User: The target is a DUF2799 domain-containing protein from Photobacterium.

Target sequence: MKLITAILASIFLFGCSATDTQLAKQDQWEQLGFNDGARGKHQRSATELTFLTVVDQDQVEKYNNGFVRGNAQFCNLDTAYENGLYGKKYQGQCFDYEHEPELVSAWHKGYERYVIMRETFEVSSSD

Starting minibinder: DRDRRQWRRALENFNAILAEVLAAEEPSEDALFLLEYYRDQLAEFKEERGFPLPDDDDLARRVLEAAAAQ

A model of the two together, with the target as the first chain:
Amino acid sequence: MKLITAILASIFLFGCSATDTQLAKQDQWEQLGFNDGARGKHQRSATELTFLTVVDQDQVEKYNNGFVRGNAQFCNLDTAYENGLYGKKYQGQCFDYEHEPELVSAWHKGYERYVIMRETFEVSSSD
Amino acid sequence: DRDRRQWRRALENFNAILAEVLAAEEPSEDALFLLEYYRDQLAEFKEERGFPLPDDDDLARRVLEAAAAQ
């Protein structure tokens, strides 16, 4: 059991994704930034990046460039409704965009549908 | 400074939506939701960051309350 559990745990952990620390140690700062932005996480400061590993100014700049690209993808109006529909809460990640009011509106409409679907499913399944 | 930029943008959005609501005979449900959303964001900026509410906030609030009471 321990050997099989260890193998399954290793496969599961290995198949999830590279960790932030692993990306930083592999000098993949732009990819780390892109992942943060595309997933709707906040932009890390230079100080926060030092929590992963030693970082210089060029690496911070690579992170920031990746973050801008990922954040632009996250802040696409086409995905806002879908994000709400999956029950995600909007946290102001797109404040710097002129289209934020439209994005917030679409996200809210998706979230309203999520609530309706969740309540309908829970009522049906209790039957 | 990032906080101040984001506060200013929230204020601009609030004021633009308020102007839309005040100009409309029947404001859309979407406009009223967005007005409340940005009002709540400005309140959060005050509570957490110490930024002031907008100068015209009391007037805008009273206009909306008076319209809702009728």

All structures and outcomes here are model predictions rather than experimental findings.

What happens to the binder with Gln6→Asn, Arg9→Lys, Leu34→Asn and Tyr38→Ile?

Advisor: This design underperforms badly in silico, and the model cannot place it reliably. In the starting binder, our template, Gln6 and Arg9 on the first helix touch the target's Phe95 and Asp96. On the second, Leu34 rests against target Pro101 and Val104, and Tyr38 hydrogen-bonds to target Glu100. With both helices altered, no single substitution can be blamed.

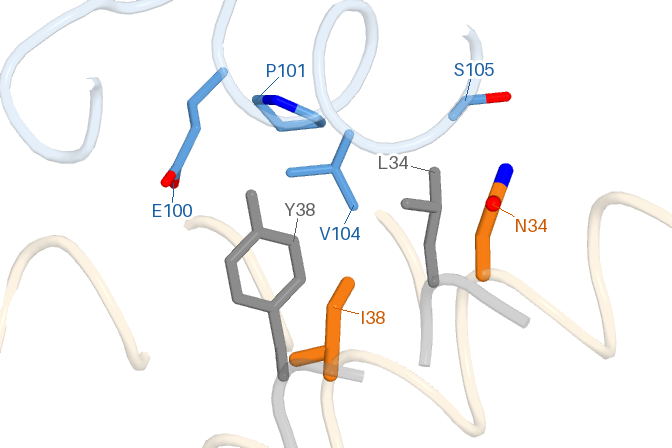
Leu34→Asn and Tyr38→Ile overlaid on the template's pose near Glu100, Pro101 and Val104, with old side chains gray, new ones orange and target residues blue. Each close-up shows one of several predicted models, with close polar atoms joined by dashes; only those that persist from model to model count as bonds in the text.

User: What about Arg9→Ile, Asn13→Gln, Phe33→Val and Tyr37→Gln?

Advisor: They are predicted to impair binding severely, leaving no dependable pose. In the template, Asn13 meets target Pro101, Phe33 covers target Val104 and His108, and Tyr37 lies against target Tyr90 and Val104. Removing both rings plausibly strips away much nonpolar contact, although the first-helix changes may also matter.

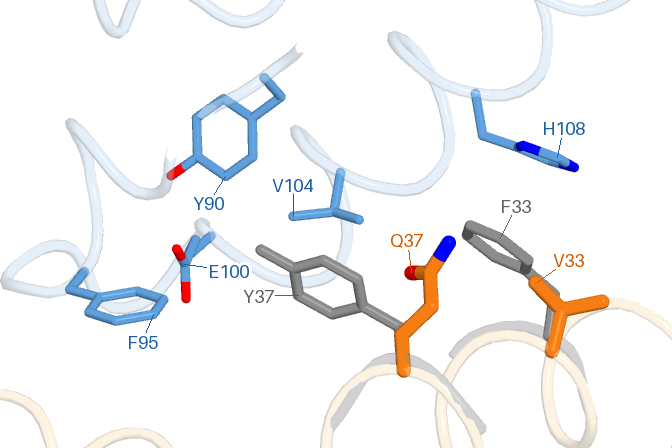
Tyr37→Gln and Phe33→Val overlaid on the template's pose, near target Tyr90, Val104 and His108.

User: And Gln6→Gly alone?

Advisor: It outperforms the template in silico and takes its place. Gln6 leans on target Phe95, whereas glycine, with no side chain, only grazes it. Binder Arg2 now reaches that ring, while binder Gln41 and Phe45 lose touch with it. This reshuffling does not clearly explain the gain.

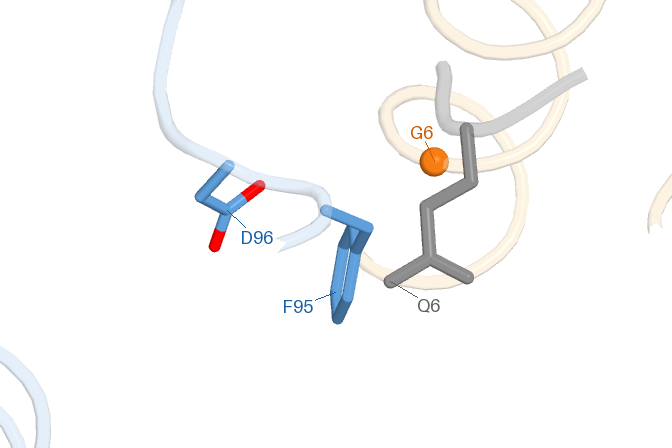
Gln6→Gly beside target Phe95 and Asp96.

User: How do Val21→Ile and Leu34→Ala fare?

Advisor: The design is far less likely to bind, by the model, and its placement is uncertain. Val21 has no lasting contact with the target, while Leu34 covers target Pro101 and Val104. Shortening the leucine is the more obvious suspect, but this pair cannot establish that.

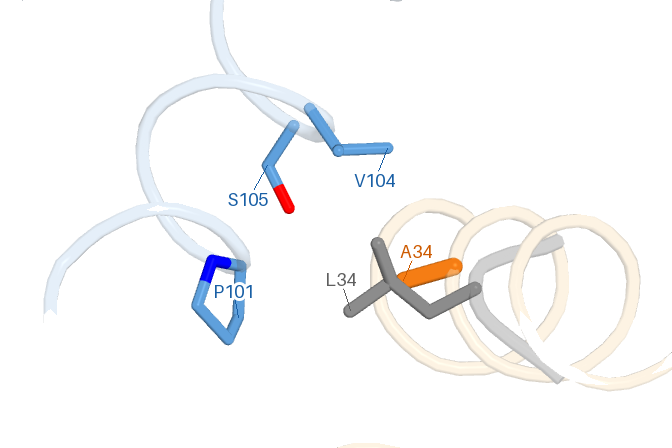
Leu34→Ala near target Pro101, Val104 and Ser105.

User: What do Gly6→Leu and Phe33→Met do?

Advisor: Together they are predicted to diminish binding. Leu6 contacts target Phe95 and Asp96, and Met33 keeps the ring's partners, target Val104 and His108. Binder Arg9 gains a hydrogen bond to the backbone of target Asp96, and binder Gln41 and Phe45 return to Phe95 as Arg2 leaves. Flexible methionine may fit less snugly than a flat ring, but the contacts leave the decline unexplained.

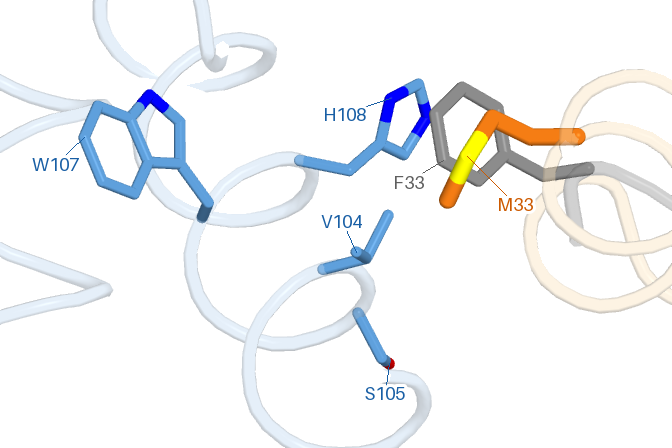
Phe33→Met near target Val104, Trp107 and His108.

User: And Leu34→Ala by itself?

Advisor: It underperforms by a wide margin in silico, with no trustworthy pose, so this substitution suffices without Val21→Ile. Leucine's branched side chain reaches the nonpolar surfaces of target Pro101 and Val104. Alanine's methyl group probably leaves a gap there.

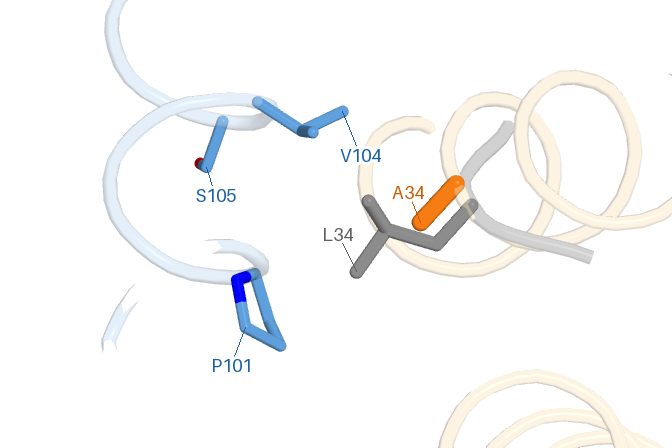
Leu34→Ala facing target Pro101 and Val104.

User: What comes of Arg9→Tyr, Asn13→Leu, Asp30→Tyr and Leu34→Tyr?

Advisor: The model rates this design much less likely to bind and settles on no arrangement. The template's Asp30, on the second helix, hydrogen-bonds to target Ser105, one turn from Leu34. Tyrosines at both positions could crowd the target's helix, though the replaced residues facing target Asp96 and Pro101 may contribute too.

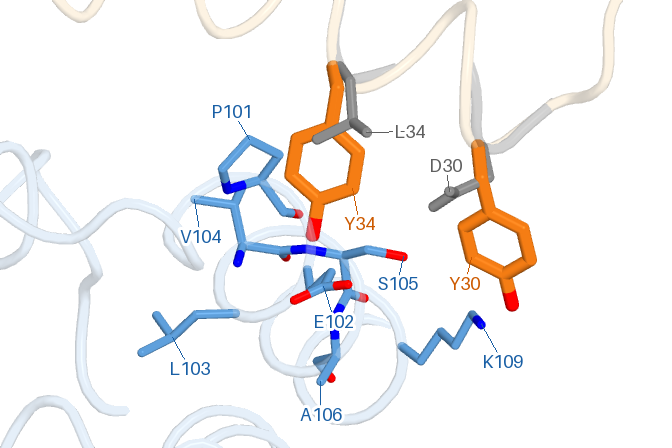
Leu34→Tyr and Asp30→Tyr overlaid on the template's pose, near target Pro101, Val104 and Ser105.

User: What if Asp30→Tyr is the only substitution?

Advisor: That alone is predicted to impair binding sharply, and the pose is again unreliable. Aspartate offers a compact carboxylate to the hydroxyl of target Ser105. Tyrosine can hydrogen-bond too, but its hydroxyl sits beyond a bulky, rigid ring, probably out of position.

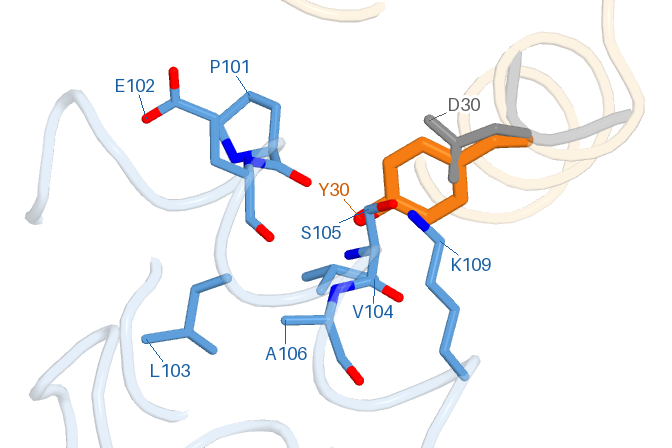
Asp30→Tyr overlaid on the template's pose, near target Ser105 and Lys109.

User: How about Gly6→Phe, Asp30→Thr, Phe33→Gln and Leu34→Phe?

Advisor: In silico, the combination underperforms heavily and yields no credible complex. It removes the carboxylate facing target Ser105, puts a polar amide where a ring covers target Val104 and His108, and adds bulk near target Phe95 and Pro101. Any of these could be responsible.

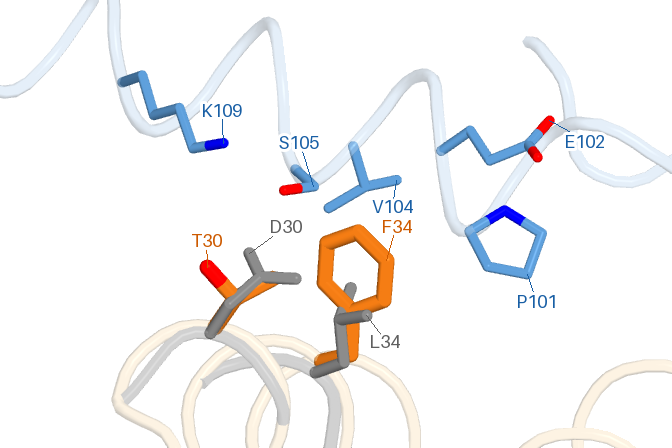
Leu34→Phe and Asp30→Thr overlaid on the template's pose, near target Pro101, Val104 and Ser105.

User: And Phe33→Trp with Leu34→Ser?

Advisor: The pair is predicted to diminish binding. Trp33 still covers target Val104 and His108 and adds a hydrogen bond to the histidine, while binder Asp30 gains contact with target Lys109. Small, polar Ser34 loses target Pro101 and only brushes Val104. A pose survives here, unlike with Ala34, so tryptophan may partly compensate for the missing leucine.

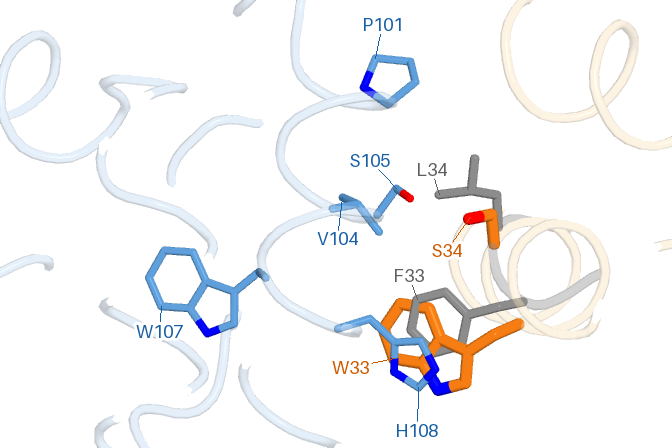
Phe33→Trp and Leu34→Ser near target Pro101, Val104 and His108.

User: What is the effect of Asp30→Glu and Phe51→Tyr?

Advisor: They are predicted to improve binding, and this design becomes the template. Glu30 keeps the hydrogen bond to target Ser105 and, being one methylene longer, also nestles against that residue. Position 51, in a binder loop, makes no persistent target contact with either ring. Glutamate is the more visible explanation, but neither substitution is tested alone.

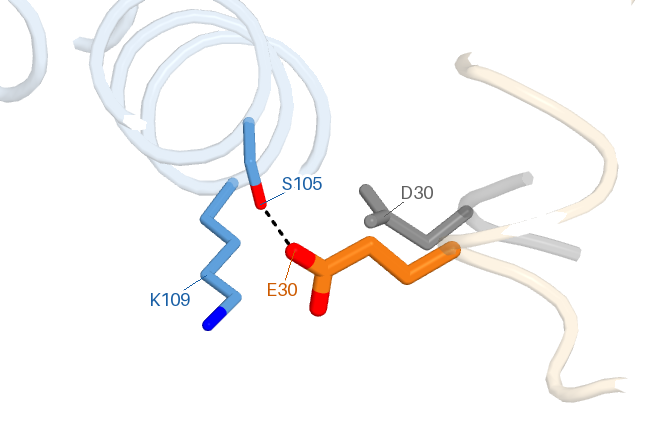
Asp30→Glu beside target Ser105 and Lys109.

User: What about Glu30→Asp together with Leu34→Ala?

Advisor: Binding becomes far less likely, by the model, which finds no convincing placement. The design shortens both the acid reaching target Ser105 and the side chain covering target Pro101 and Val104. It echoes the earlier Ala34 result, and retaining Tyr51 brings no rescue.

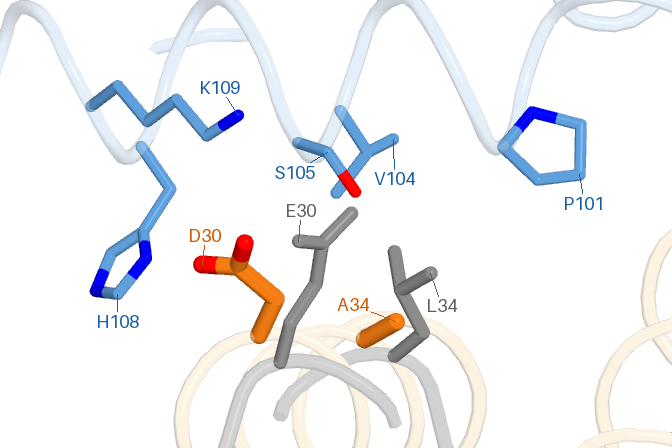
Glu30→Asp and Leu34→Ala near target Pro101, Val104 and Ser105.

User: How does Gly6→Ala with Tyr37→Met turn out?

Advisor: It underperforms greatly in silico, and the binder shifts on the target. Ala6 contacts target Phe95, while Met37 keeps target Tyr90 but loses Val104. Binder Arg2 and Arg9 pick up target Phe67 and Phe95, respectively, yet binder Asn13, Leu34 and Tyr38 all leave target Pro101. Tyrosine's broad ring may help hold the orientation, although Ala6 could share responsibility.

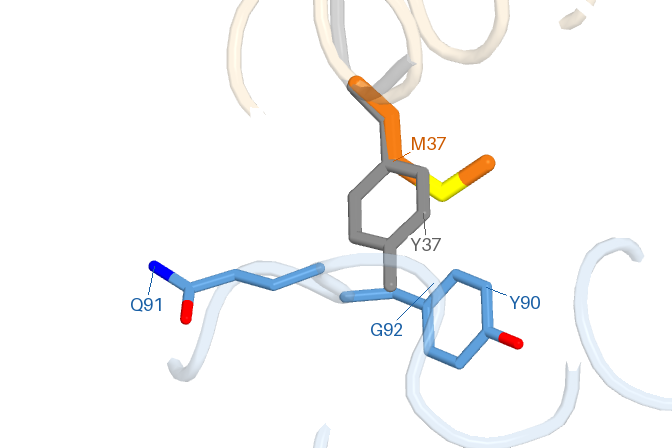
Tyr37→Met near target Tyr90, Gln91 and Gly92, with the old binder overlaid on the new pose.

User: And Glu30→Asp, Phe33→Arg, Leu34→Glu and Tyr37→Val?

Advisor: These are predicted to impair binding drastically, with no reliable pose. Charged groups replace Phe33, which touches target His108 in this template, and Leu34, over target Pro101 and Val104. Burying charge against nonpolar surface is generally costly, and valine has less reach than Tyr37 toward target Tyr90. Their separate effects remain unknown.

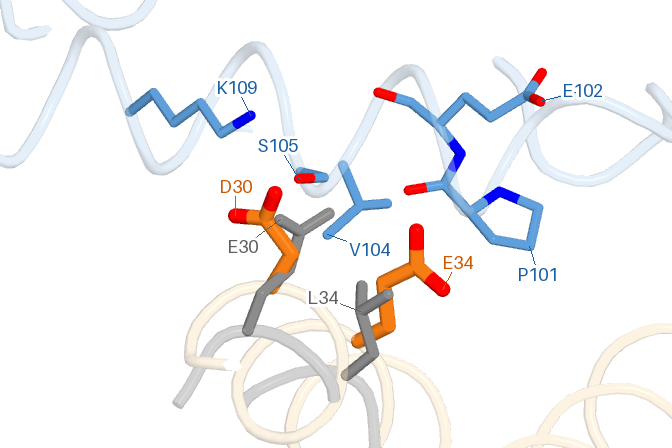
Leu34→Glu and Glu30→Asp overlaid on the template's pose, near target Pro101, Val104 and Ser105.

User: What does Arg8→Glu do?

Advisor: It underperforms the template in silico. Neither side chain at this first-helix position steadily touches the target. Elsewhere, binder Arg2 gains a salt bridge to target Asp96, and binder Glu30 and Tyr37 hydrogen-bond to target His108 and Glu100, respectively, but binder Leu34 loses target Pro101. That loss may outweigh the polar gains, though how the charge reversal causes it is unclear.

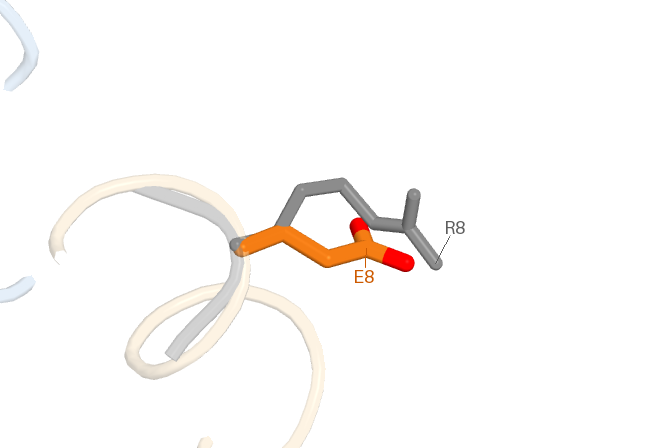
Arg8→Glu, with no target residue close enough to be drawn.

User: How about Phe33→Trp and Tyr38→Leu?

Advisor: By the model, this design is much less likely to bind and has no well-defined position. Leucine cannot reproduce Tyr38's hydrogen bond to target Glu100, and its different shape may fit target Pro101 poorly. Trp33, facing target His108, is compatible with a pose in the earlier design, which casts suspicion on Leu38 without isolating it.

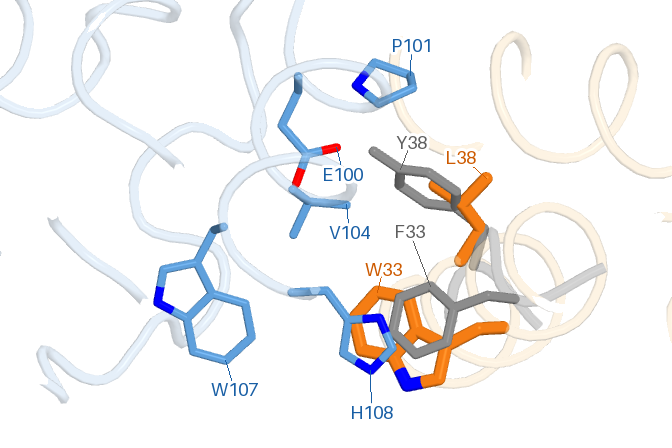
Phe33→Trp and Tyr38→Leu near target Glu100, Pro101 and His108.

User: And Asn13→Gly with Glu30→Val?

Advisor: A steep drop in binding is predicted, and the pose becomes doubtful. Glycine removes the side chain touching target Pro101 and can loosen a helix. Valine's side chain cannot hydrogen-bond to target Ser105. Either loss could matter.

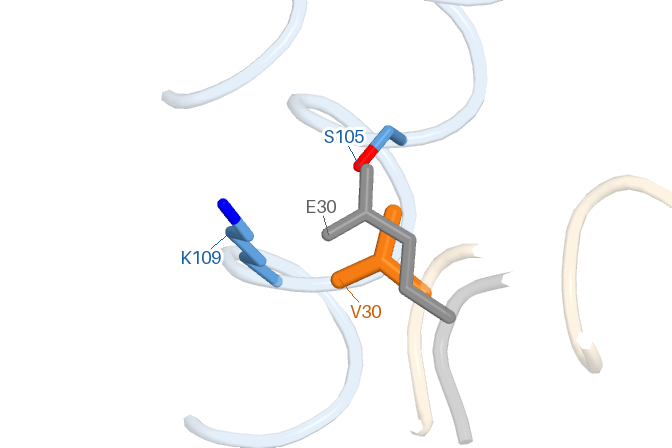
Glu30→Val overlaid on the template's pose, near target Ser105 and Lys109.

User: What happens with Asp1→Ser, Gly6→Gln, Arg8→Glu and Ala43→Glu?

Advisor: The set is predicted to boost binding and is carried forward as the template. Restored Gln6 leans on target Phe95, and binder Arg5 and Arg9 join it there, plausibly because their long side chains suit an aromatic face. Positions 1, 8 and 43 make no lasting target contact before or after. Since Arg8→Glu alone underperforms and Gln6→Gly helps earlier, the effects appear to depend on context, and no single substitution earns the credit.

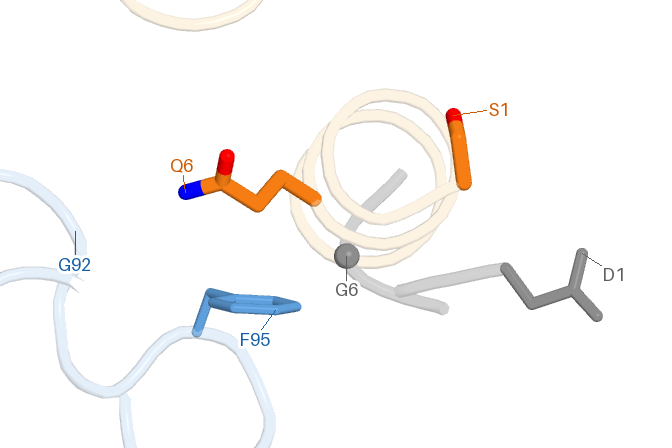
Gly6→Gln and Asp1→Ser, with target Gly92 and Phe95.

User: What about Tyr38→Phe?

Advisor: It is predicted to diminish binding greatly. Phe38 still rests on target Pro101, but the hydrogen bond to target Glu100 disappears. Only a hydroxyl is removed, which strongly suggests that this bond matters and the ring alone is insufficient.

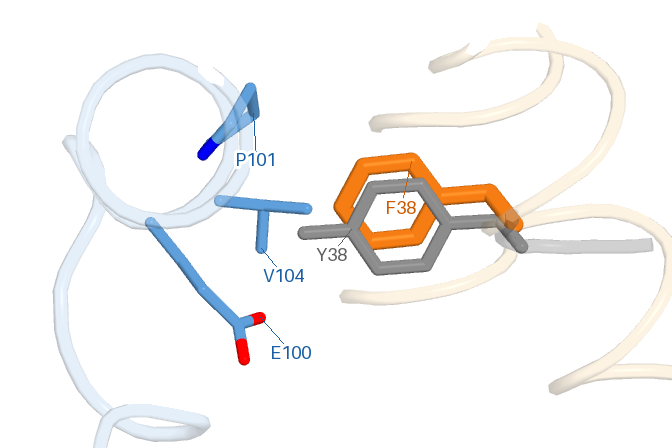
Tyr38→Phe near target Glu100, Pro101 and Val104.

User: Which design is best overall, and what does this target want from a binder?

Advisor: The best is the current template, which keeps Tyr38 and differs from the start by Asp1→Ser, Arg8→Glu, Asp30→Glu, Ala43→Glu and Phe51→Tyr. It far outperforms the starting binder in silico, with a confidently modelled interface.

Final sequence: SRDRRQWERALENFNAILAEVLAAEEPSEEALFLLEYYRDQLEEFKEERGYPLPDDDDLARRVLEAAAAQ

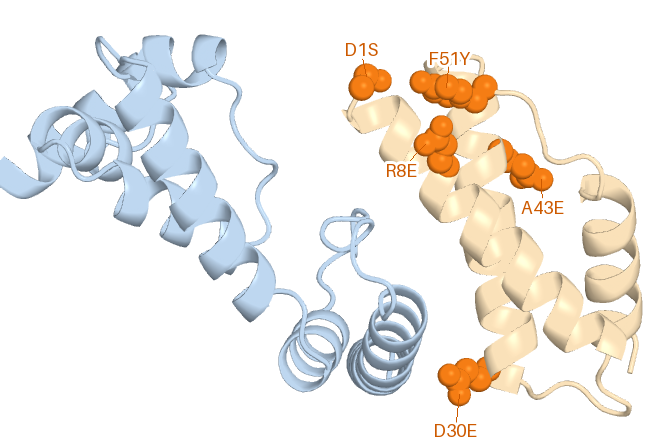
The whole final complex, with the target pale blue, the binder pale orange and side chains that differ from the start as orange spheres.

The predictions favor a nonpolar patch on the binder's second helix, edged by hydrogen bonds. Single substitutions give the clearest support for leucine at 34 against target Pro101 and Val104, tyrosine at 38 with its hydroxyl on target Glu100, and an acid at 30 facing target Ser105, with glutamate in the best design. Combined substitutions also suggest keeping Phe33 over target Val104 and His108, and Tyr37 against target Tyr90 and Val104.

On the binder's first helix, the favored arrangement gathers Arg2, Arg5, Gln6 and Arg9 around target Phe95, with Arg5 and Arg9 forming salt bridges to target Asp96 and Asn13 touching target Pro101. Position 6 is more adaptable, accepting glycine or glutamine depending on context.

The predictions argue against shrinking Leu34, placing a bulky ring at 30 or removing Tyr38's hydroxyl and, less directly, against polar or charged replacements within the nonpolar patch.